Side-chain swaps in a minibinder against a SWIM-type domain protein

The target is a SWIM-type domain-containing protein from Actinomycetes.

Target sequence: MSELAKGFPAFAPRKRRTRRAQTWWGNAWIDALEESSLDGDALRRGRAWAHGGHVGTIAVSPGRISATVYGDDHTPYETLVALDQLSDADWDRLLDQIAAKAGHVAALLERDMPEELVDTADDAGVRLLPGMDDLEPRCTCDDWGHPCTHAAALCYQASWLLDTDPFLLLLMRGCGEEDLLADLQRRNADPASMADAPRLDPAAIDRIVSDAASRATELLTQASAVSRIR

Starting binder: SEEKLLPRRIFASPELNLAFKFEFYYNEEEKKLRFVITALDGYGNVLSENSVESPPISYEAMIEIMEEIKKDISEKLGVDFKEVQ

The predicted pose of the binder on its target:
């Protein structure tokens, strides 16, 4: 099958400079980087370079994220961060647990990763987010810093990219969005997974939604009346 | 046509393998809110959906309404629905 690699245009220089990501999973990535680093100056310079637009087009694929990172003199450095893929057995246990929980797929479709998904992964014996020493930076530069400035820059840019799409983390762990959703659908069609279907019949679900809409009308009418008085 | 998404909450019951998604949208042209209730299965398939319109209300009121509706559903079904983060 074709290689699953997703390319992303270089981010423009950011006006607002932050130390953190916007999402908890983006911050978990930053924590993994910072907890494993021996060189705080490389991290500081790397963050500044990511903010300054030194990270070129990013490619995300199973087991890695890569980019060209440009120095101040515009020298290009080929840079990547490796992250071990989950095994087939790990994916099988994780996907079974995700399929058993109605809210997880819905959240992922909204480009949110629920914190409960990590608990679900832990229950399946799967470490979904990288921890200390899981990120393996590499670069074509001569600097033997751990990480070098270029790899640090890529890591910070990656954290902010993850803010926009948690499926990129899952891709690095070995399962792309399309394959993930198709596999979850297959598990739903499996007779064993039919025990995980909603335990209410469709008519009961329709009545609950209809009743909720009627209740919402009452509450919205009350709230609208208060707003007009104020 | 174009609407802006405001607060959204998803509440799930592992016991029933069922989730509800509550969304507020604001239509600037009509100056109206639309509240959408969607029932979902474990794969994100829509099982049922309904919506109601409203004049604008405060953001705090939107959040309170979502919690009240979640509470009502939980009581009717005898199970706890928990917010999915």
């Amino acid at each position: 099958m074709s290689e699953l690699a997703k390319g992303f245009p270089a981010f423009a220089p950011r006006k607002r400079r932050t130390r953190r990501a916007q999402t908890w999973w983006g911050n978990a990535w930053i924590d993994a980087l910072e907890e494993s680093s021996l060189d705080g100056d490389a991290l500081r310079r790397g963050r500044a370079w990511a903010h300054g637009g030194h990270v070129g087009t990013i490619a995300v694929s199973p087991g890695r994220i890569s980019a060209t990172v440009y120095g101040d003199d515009h020298t290009p450095y080929e840079t990547l961060v490796a992250l071990d893929q989950l095994s087939d057995a790990d994916w099988d246990r994780l996907l079974d647990q995700i399929a058993a929980k109605a809210g997880h797929v819905a959240a992922l479709l909204e480009r949110d990763m629920p914190e409960e998904l990590v608990d679900t992964a832990d229950d399946a014996g799967v470490r979904l987010l990288p921890g200390m020493d899981d990120l393996e930076p590499r670069c074509t530069c001569d600097d033997w810093g751990h990480p070098c400035t270029h790899a640090a820059a890529l890591c910070y840019q990656a954290s902010w990219l993850l803010d926009t799409d948690p499926f990129l983390l899952l891709l690095m762990r070995g399962c792309g969005e399309e394959d993930l959703l198709a596999d979850l659908q297959r598990r739903n069609a499996d007779p064993a997974s039919m025990a995980d279907a909603p335990r209410l019949d469709p008519a009961a679900i329709d009545r609950i939604v209809s009743d909720a809409a009627s209740r919402a009308t009452e509450l919205l009418t009350q709230a609208s009346a208060v707003s007009r008085i104020r | 046509s174009e609407e802006k998404l405001l607060p959204r909450r998803i509440f799930a019951s592992p016991e029933l393998n069922l989730a509800f998604k509550f969304e507020f949208y604001y239509n600037e042209e009509e100056k109206k809110l639309r509240f959408v209730i969607t029932a979902l299965d474990g794969y994100g398939n829509v099982l049922s959906e309904n919506s109601v319109e409203s004049p604008p209300i405060s953001y705090e009121a939107m959040i309170e309404i979502m919690e009240e509706i979640k509470k009502d559903i939980s009581e009717k079904l005898g199970v706890d629905f928990k917010e999915v983060q």

All structures and outcomes here are computed predictions, and none has been tested in the lab.

Q: What happens when the binder's Arg8 goes to Lys and Ser54 to Met?

A: The design ranks worse than the start, which remains the reference, meaning the best design so far. Lys8 loses the salt bridge that Arg8 makes with target Glu110. Ser54 rests against target Leu220, whereas the longer Met only grazes it, and nearby contacts slip too. Either swap could be responsible.

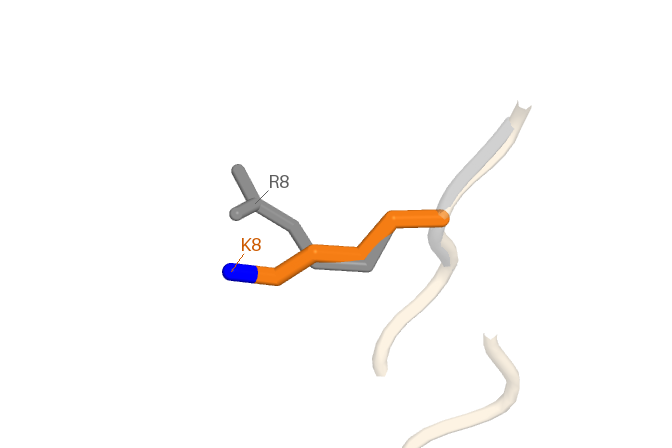
Arg8 to Lys, with the old side chain in gray overlaid on the new pose, the new one in orange, and no target residue (blue elsewhere) near enough to draw. Each close-up shows one of several predicted models, with close polar atoms joined by dashes; the text counts only contacts that most of the models share.

Q: What about Glu49 to Asp with Glu83 to Gln in the binder?

A: The ranking holds about level, and neither swap is kept. Position 49 only brushes target Val209 with either side chain, and position 83 has no lasting contact.

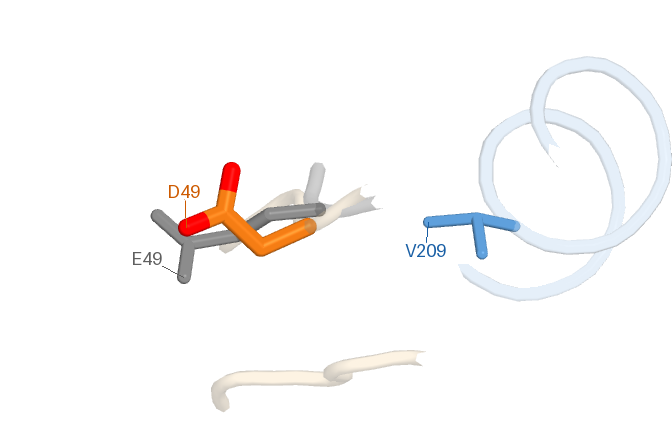
Glu49 to Asp, beside target Val209.

Q: How do Gly44 to Thr and Asn45 to Ser fare in a binder loop?

A: Predicted affinity hardly moves, so the reference stays. Thr44 meets target Gln185, while Ser45 gives up a faint touch on target Asn188. Contacts with the target's loop around Pro198 also disappear, possibly offsetting the gain.

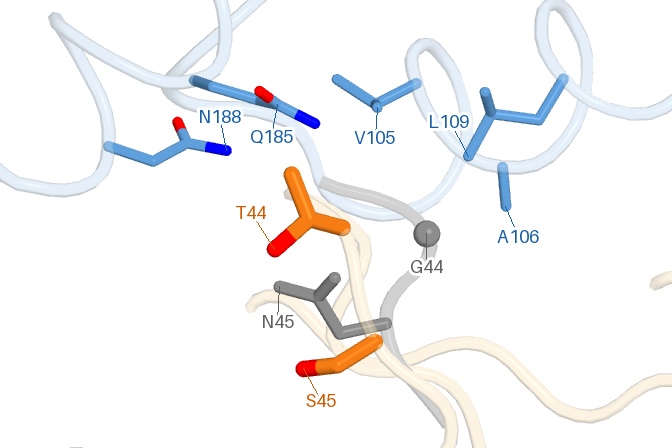
Gly44 to Thr and Asn45 to Ser, with target Val105, Ala106, Leu109, Gln185 and Asn188.

Q: What if binder Tyr43 goes to Trp and Ile73 to Leu?

A: This is roughly a tie, and both swaps are dropped. Tyr43 lies against target Leu184 and Asn188 and hydrogen bonds to the latter's backbone. Trp loses that bond but spreads onto target Val105 and Gln185. Leu73 sits more loosely against target Ile208 than Ile does.

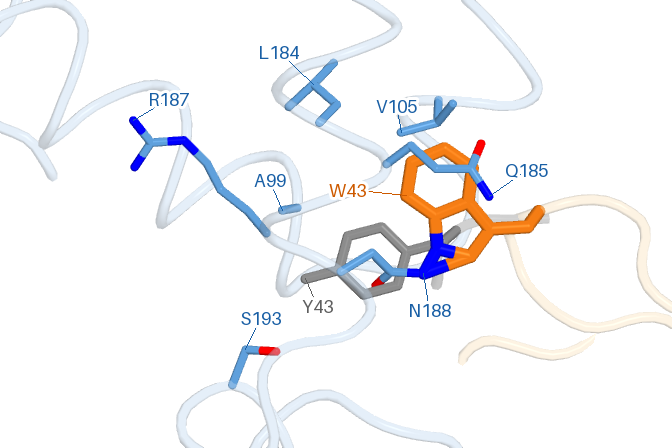
Tyr43 to Trp, among target residues including Val105, Leu184, Gln185 and Asn188.

Q: How does the binder respond to Ala19 to Tyr and Ile69 to His?

A: It comes out behind in the prediction, and the reference stands. Where Ala19 skims target Gly103, Tyr hydrogen bonds to the backbone there and at Ala102. His69 bonds to the backbone of target Ala212 but loses Ile's contact with Leu219. A polar ring may suit this largely nonpolar helix face poorly, though the swaps are not tested separately. Extra hydrogen bonds do not guarantee a better ranking.

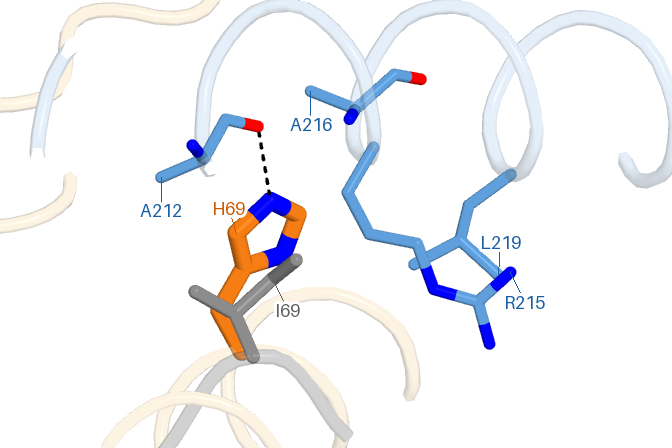
Ile69 to His, facing target Ala212, Arg215, Ala216 and Leu219.

Q: What comes of binder Arg8 to His with Tyr43 to Thr?

A: The calculation has no clear preference, so neither is kept. His8 loses the salt bridge to target Glu110, although binder Ile10 now reaches that residue. Thr43 still touches target Leu184 and Asn188 and adds Gln185. Apparently neither that bridge nor the aromatic ring is essential.

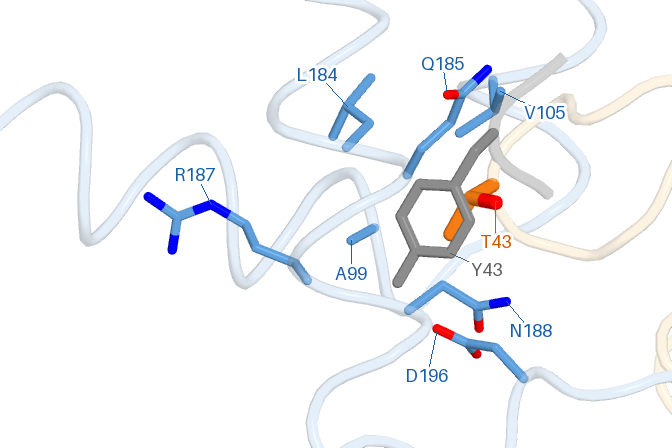
Tyr43 to Thr, with target residues including Leu184, Gln185 and Asn188.

Q: What do Pro55 to Glu and Ile57 to Val do for the binder?

A: The design ranks about the same and is set aside. Glu55 has less contact with target Ser224 than Pro does. Val57 retains Ile's partners, target Ala223 and Ser224, and adds Leu220.

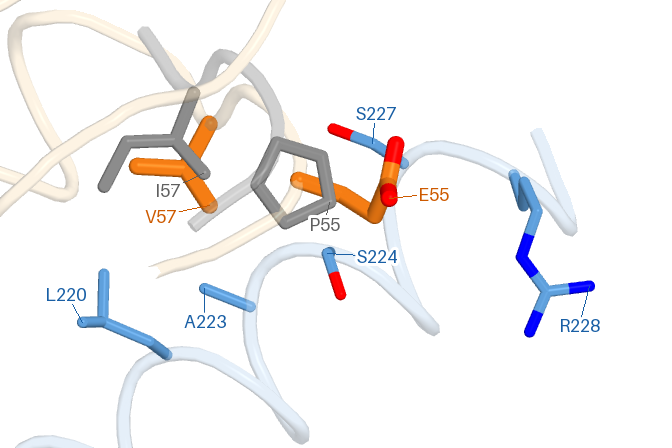
Pro55 to Glu and Ile57 to Val, near target Leu220, Ala223, Ser224, Ser227 and Arg228.

Q: Does binder Asp41 to Asn make a difference?

A: Predicted affinity is essentially unchanged, and Asp stays. The neutral amide trades a contact with target Pro198 for a hydrogen bond to target Asn188, seemingly an even exchange.

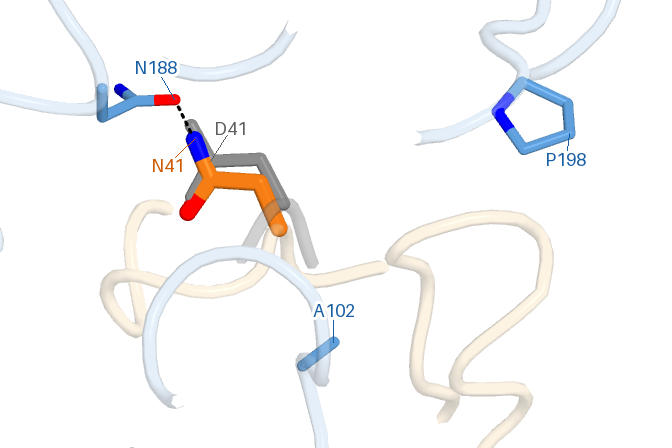
Asp41 to Asn, with target Ala102, Asn188 and Pro198.

Q: What does binder Ile57 to Val do alone?

A: It ranks about level with the reference and is not adopted. The smaller side chain again adds target Leu220 to its contacts with Ala223 and Ser224, without evident benefit.

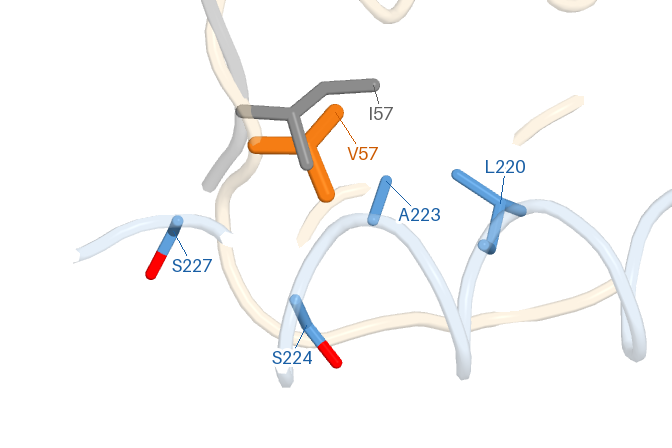
Ile57 to Val, beside target Leu220, Ala223, Ser224 and Ser227.

Q: How do binder Ala19 to Ser and Glu68 to Leu turn out?

A: The calculation neither favors nor disfavors them, and the reference is unchanged. Ser19 loses Ala's faint contact with target Gly103. On the binder's helix, position 68 leans on target Leu219 as either Glu or Leu, so a more nonpolar side chain seems to add little.

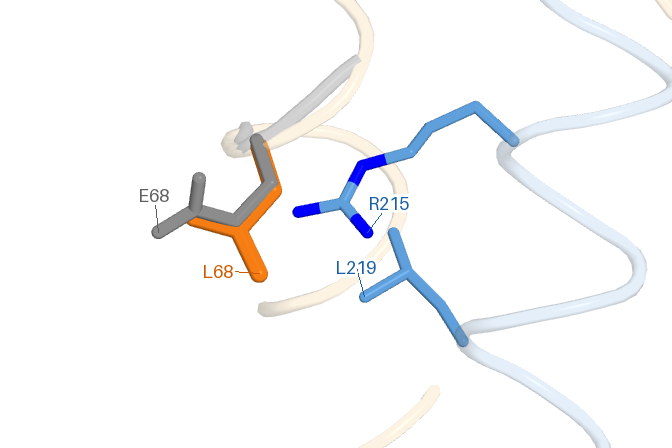
Glu68 to Leu, near target Arg215 and Leu219.

Q: What about binder Ile57 to Val with Lys76 to Gln?

A: This design comes out ahead in the prediction and becomes the reference, carrying both swaps forward. Val57 adds target Leu220 as before. Gln76 gives up Lys's salt bridge with target Asp211 and only grazes the surface. Elsewhere, the binder loop holding Leu16 and Asn17 leaves target Asp196 and Arg199, and Asn17 hydrogen bonds to the backbone of target Ala99 and Lys101.

Since Val57 alone changes little, the gain probably depends on Gln76, by itself or in combination. Its own contacts do not explain why, though the rearranged loop may contribute.

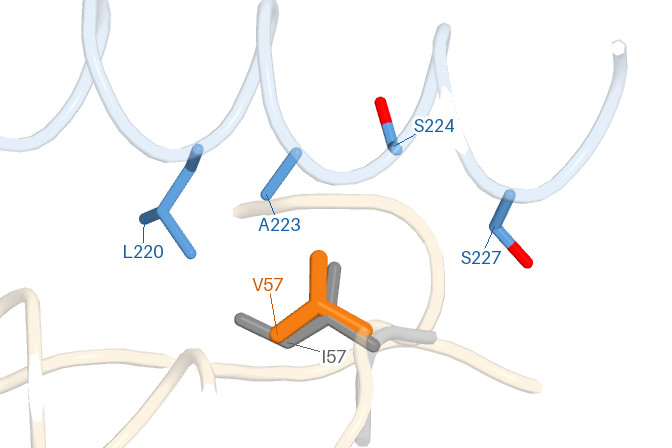
Ile57 to Val, with target Leu220, Ala223, Ser224 and Ser227.

Q: What happens when Leu18, on the binder's second strand, goes to Tyr?

A: Predicted affinity is lower, so Leu stays. Leu18 lightly touches target Ala102, Leu200 and Ile205. Tyr presses against the last two and hydrogen bonds to the backbone of Leu200. These added contacts do not account for the drop, although the larger ring may be awkward to accommodate.

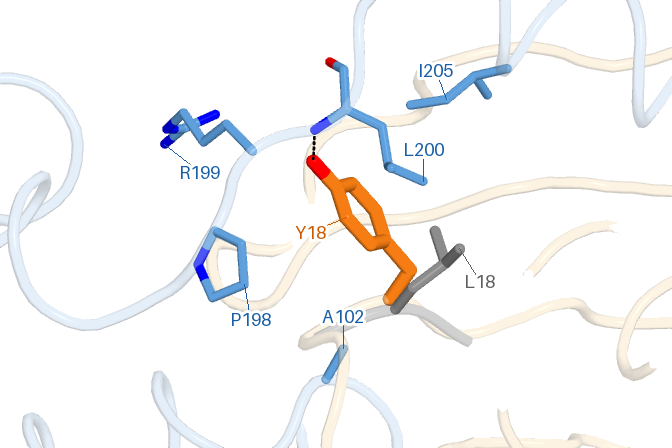
Leu18 to Tyr, with target Ala102, Pro198, Arg199, Leu200 and Ile205.

Q: What if binder Tyr43 goes to Phe and Ile73 to Lys?

A: The pair is disfavored by the calculation and dropped. In the current reference, Tyr43 also reaches target Ala99, Arg187 and Met194, and its backbone hydrogen bonds to Gln185. Phe loses those interactions, while resting on target Leu184, Gln185 and Asn188. Lys73 keeps Ile's contact with target Ile208 and adds Ala212, but brings a charge to a nonpolar patch. Either change could be costly.

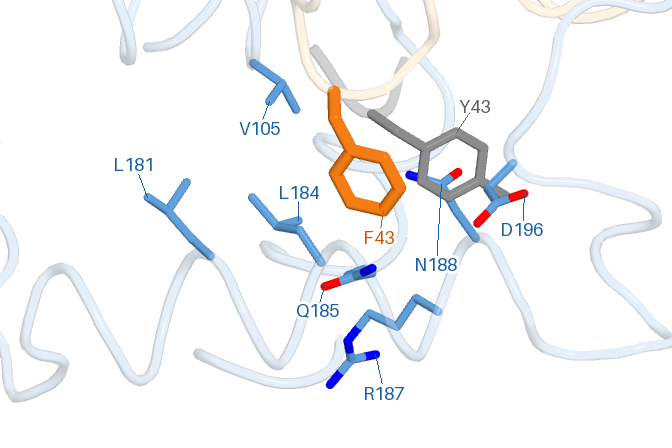
Tyr43 to Phe, among target residues including Leu184, Gln185, Arg187 and Asn188.

Q: How do Gly42 to Tyr and Pro56 to Leu fare in the binder's loops?

A: The design ranks lower, and neither swap is kept. Gly42 lies close to several target residues, including Ala99, Val105 and Leu184, whereas Tyr settles on Ala102 alone. Binder Asn17 loses its bond to target Ala99, and its loop returns toward target Arg199. Leu56 loses Pro's slight touch on target Ser224. Glycine and proline often set a loop's shape, so replacing either might disturb the fit.

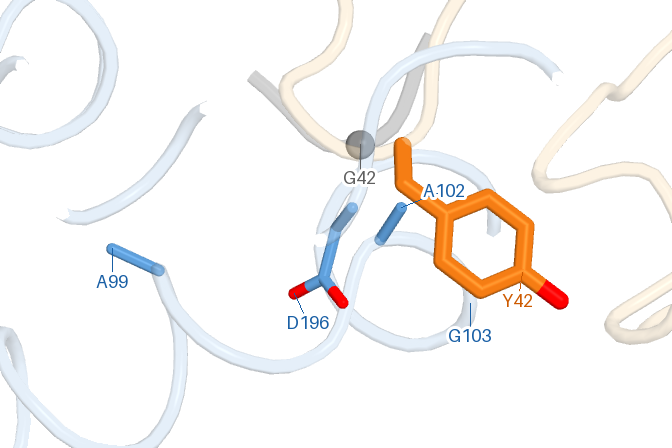
Gly42 to Tyr, with target Ala99, Ala102, Gly103 and Asp196.

Q: What comes of Glu23 to Leu on the binder's second strand?

A: It ranks higher and becomes the reference. Glu23 holds a negative charge close to another on target Glu110. Leu is neutral and rests against that same residue. Relief of charge repulsion is the likely reason, and the gain comes even though binder Asn17 loses its bond to target Lys101.

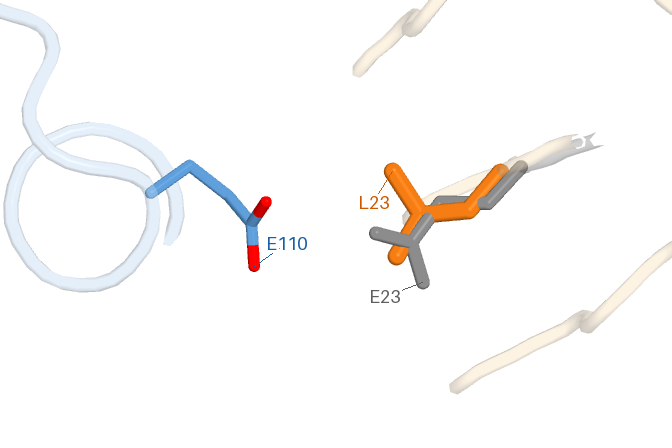
Glu23 to Leu, beside target Glu110.

This is the best design overall. It carries Glu23 to Leu, Ile57 to Val and Lys76 to Gln, ranks far better than the start, and has a confidently predicted interface.

Final binder: SEEKLLPRRIFASPELNLAFKFLFYYNEEEKKLRFVITALDGYGNVLSENSVESPPVSYEAMIEIMEEIKKDISEQLGVDFKEVQ

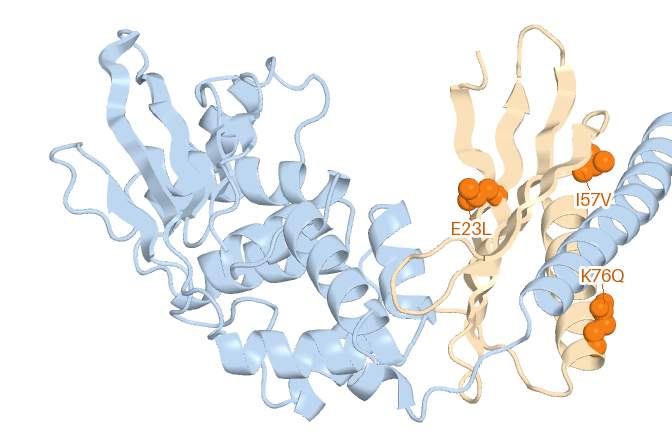
The final complex, with the target in pale blue, the binder in pale orange and the changed side chains as orange spheres.

The predictions favor a binder that covers the target's helix from Ile205 to Ser224 with mostly nonpolar side chains. Binder Phe20, Ile73 and Leu77 gather at target Ile208, binder Phe35, Ile37 and Ile69 cover target Ala212 and Ala216, and binder Phe24, Val57 and Ile65 meet target Leu220. Polar links accompany them, from binder Ser48 to target Asp206 and from binder Asp72 to target Arg215. At binder position 76, Gln is favored over Lys, at least alongside Val57.

Around target Glu110 and Asp112, the best design offers positive Lys21 and Arg8 and a neutral Leu23. Avoiding an acid at position 23 is the clearest lesson, because a single swap isolates it. Binder Asn17 bonds to the target's backbone near Ala99, while binder position 43 covers target Leu184 and Asn188 and appears to tolerate Trp or Thr in the starting design.

The calculation disfavors Tyr at binder position 18. With less certainty, because the swaps come in pairs, it also argues against polar or charged side chains at 69 and 73, added bulk at 42 and 54, and replacing Pro56.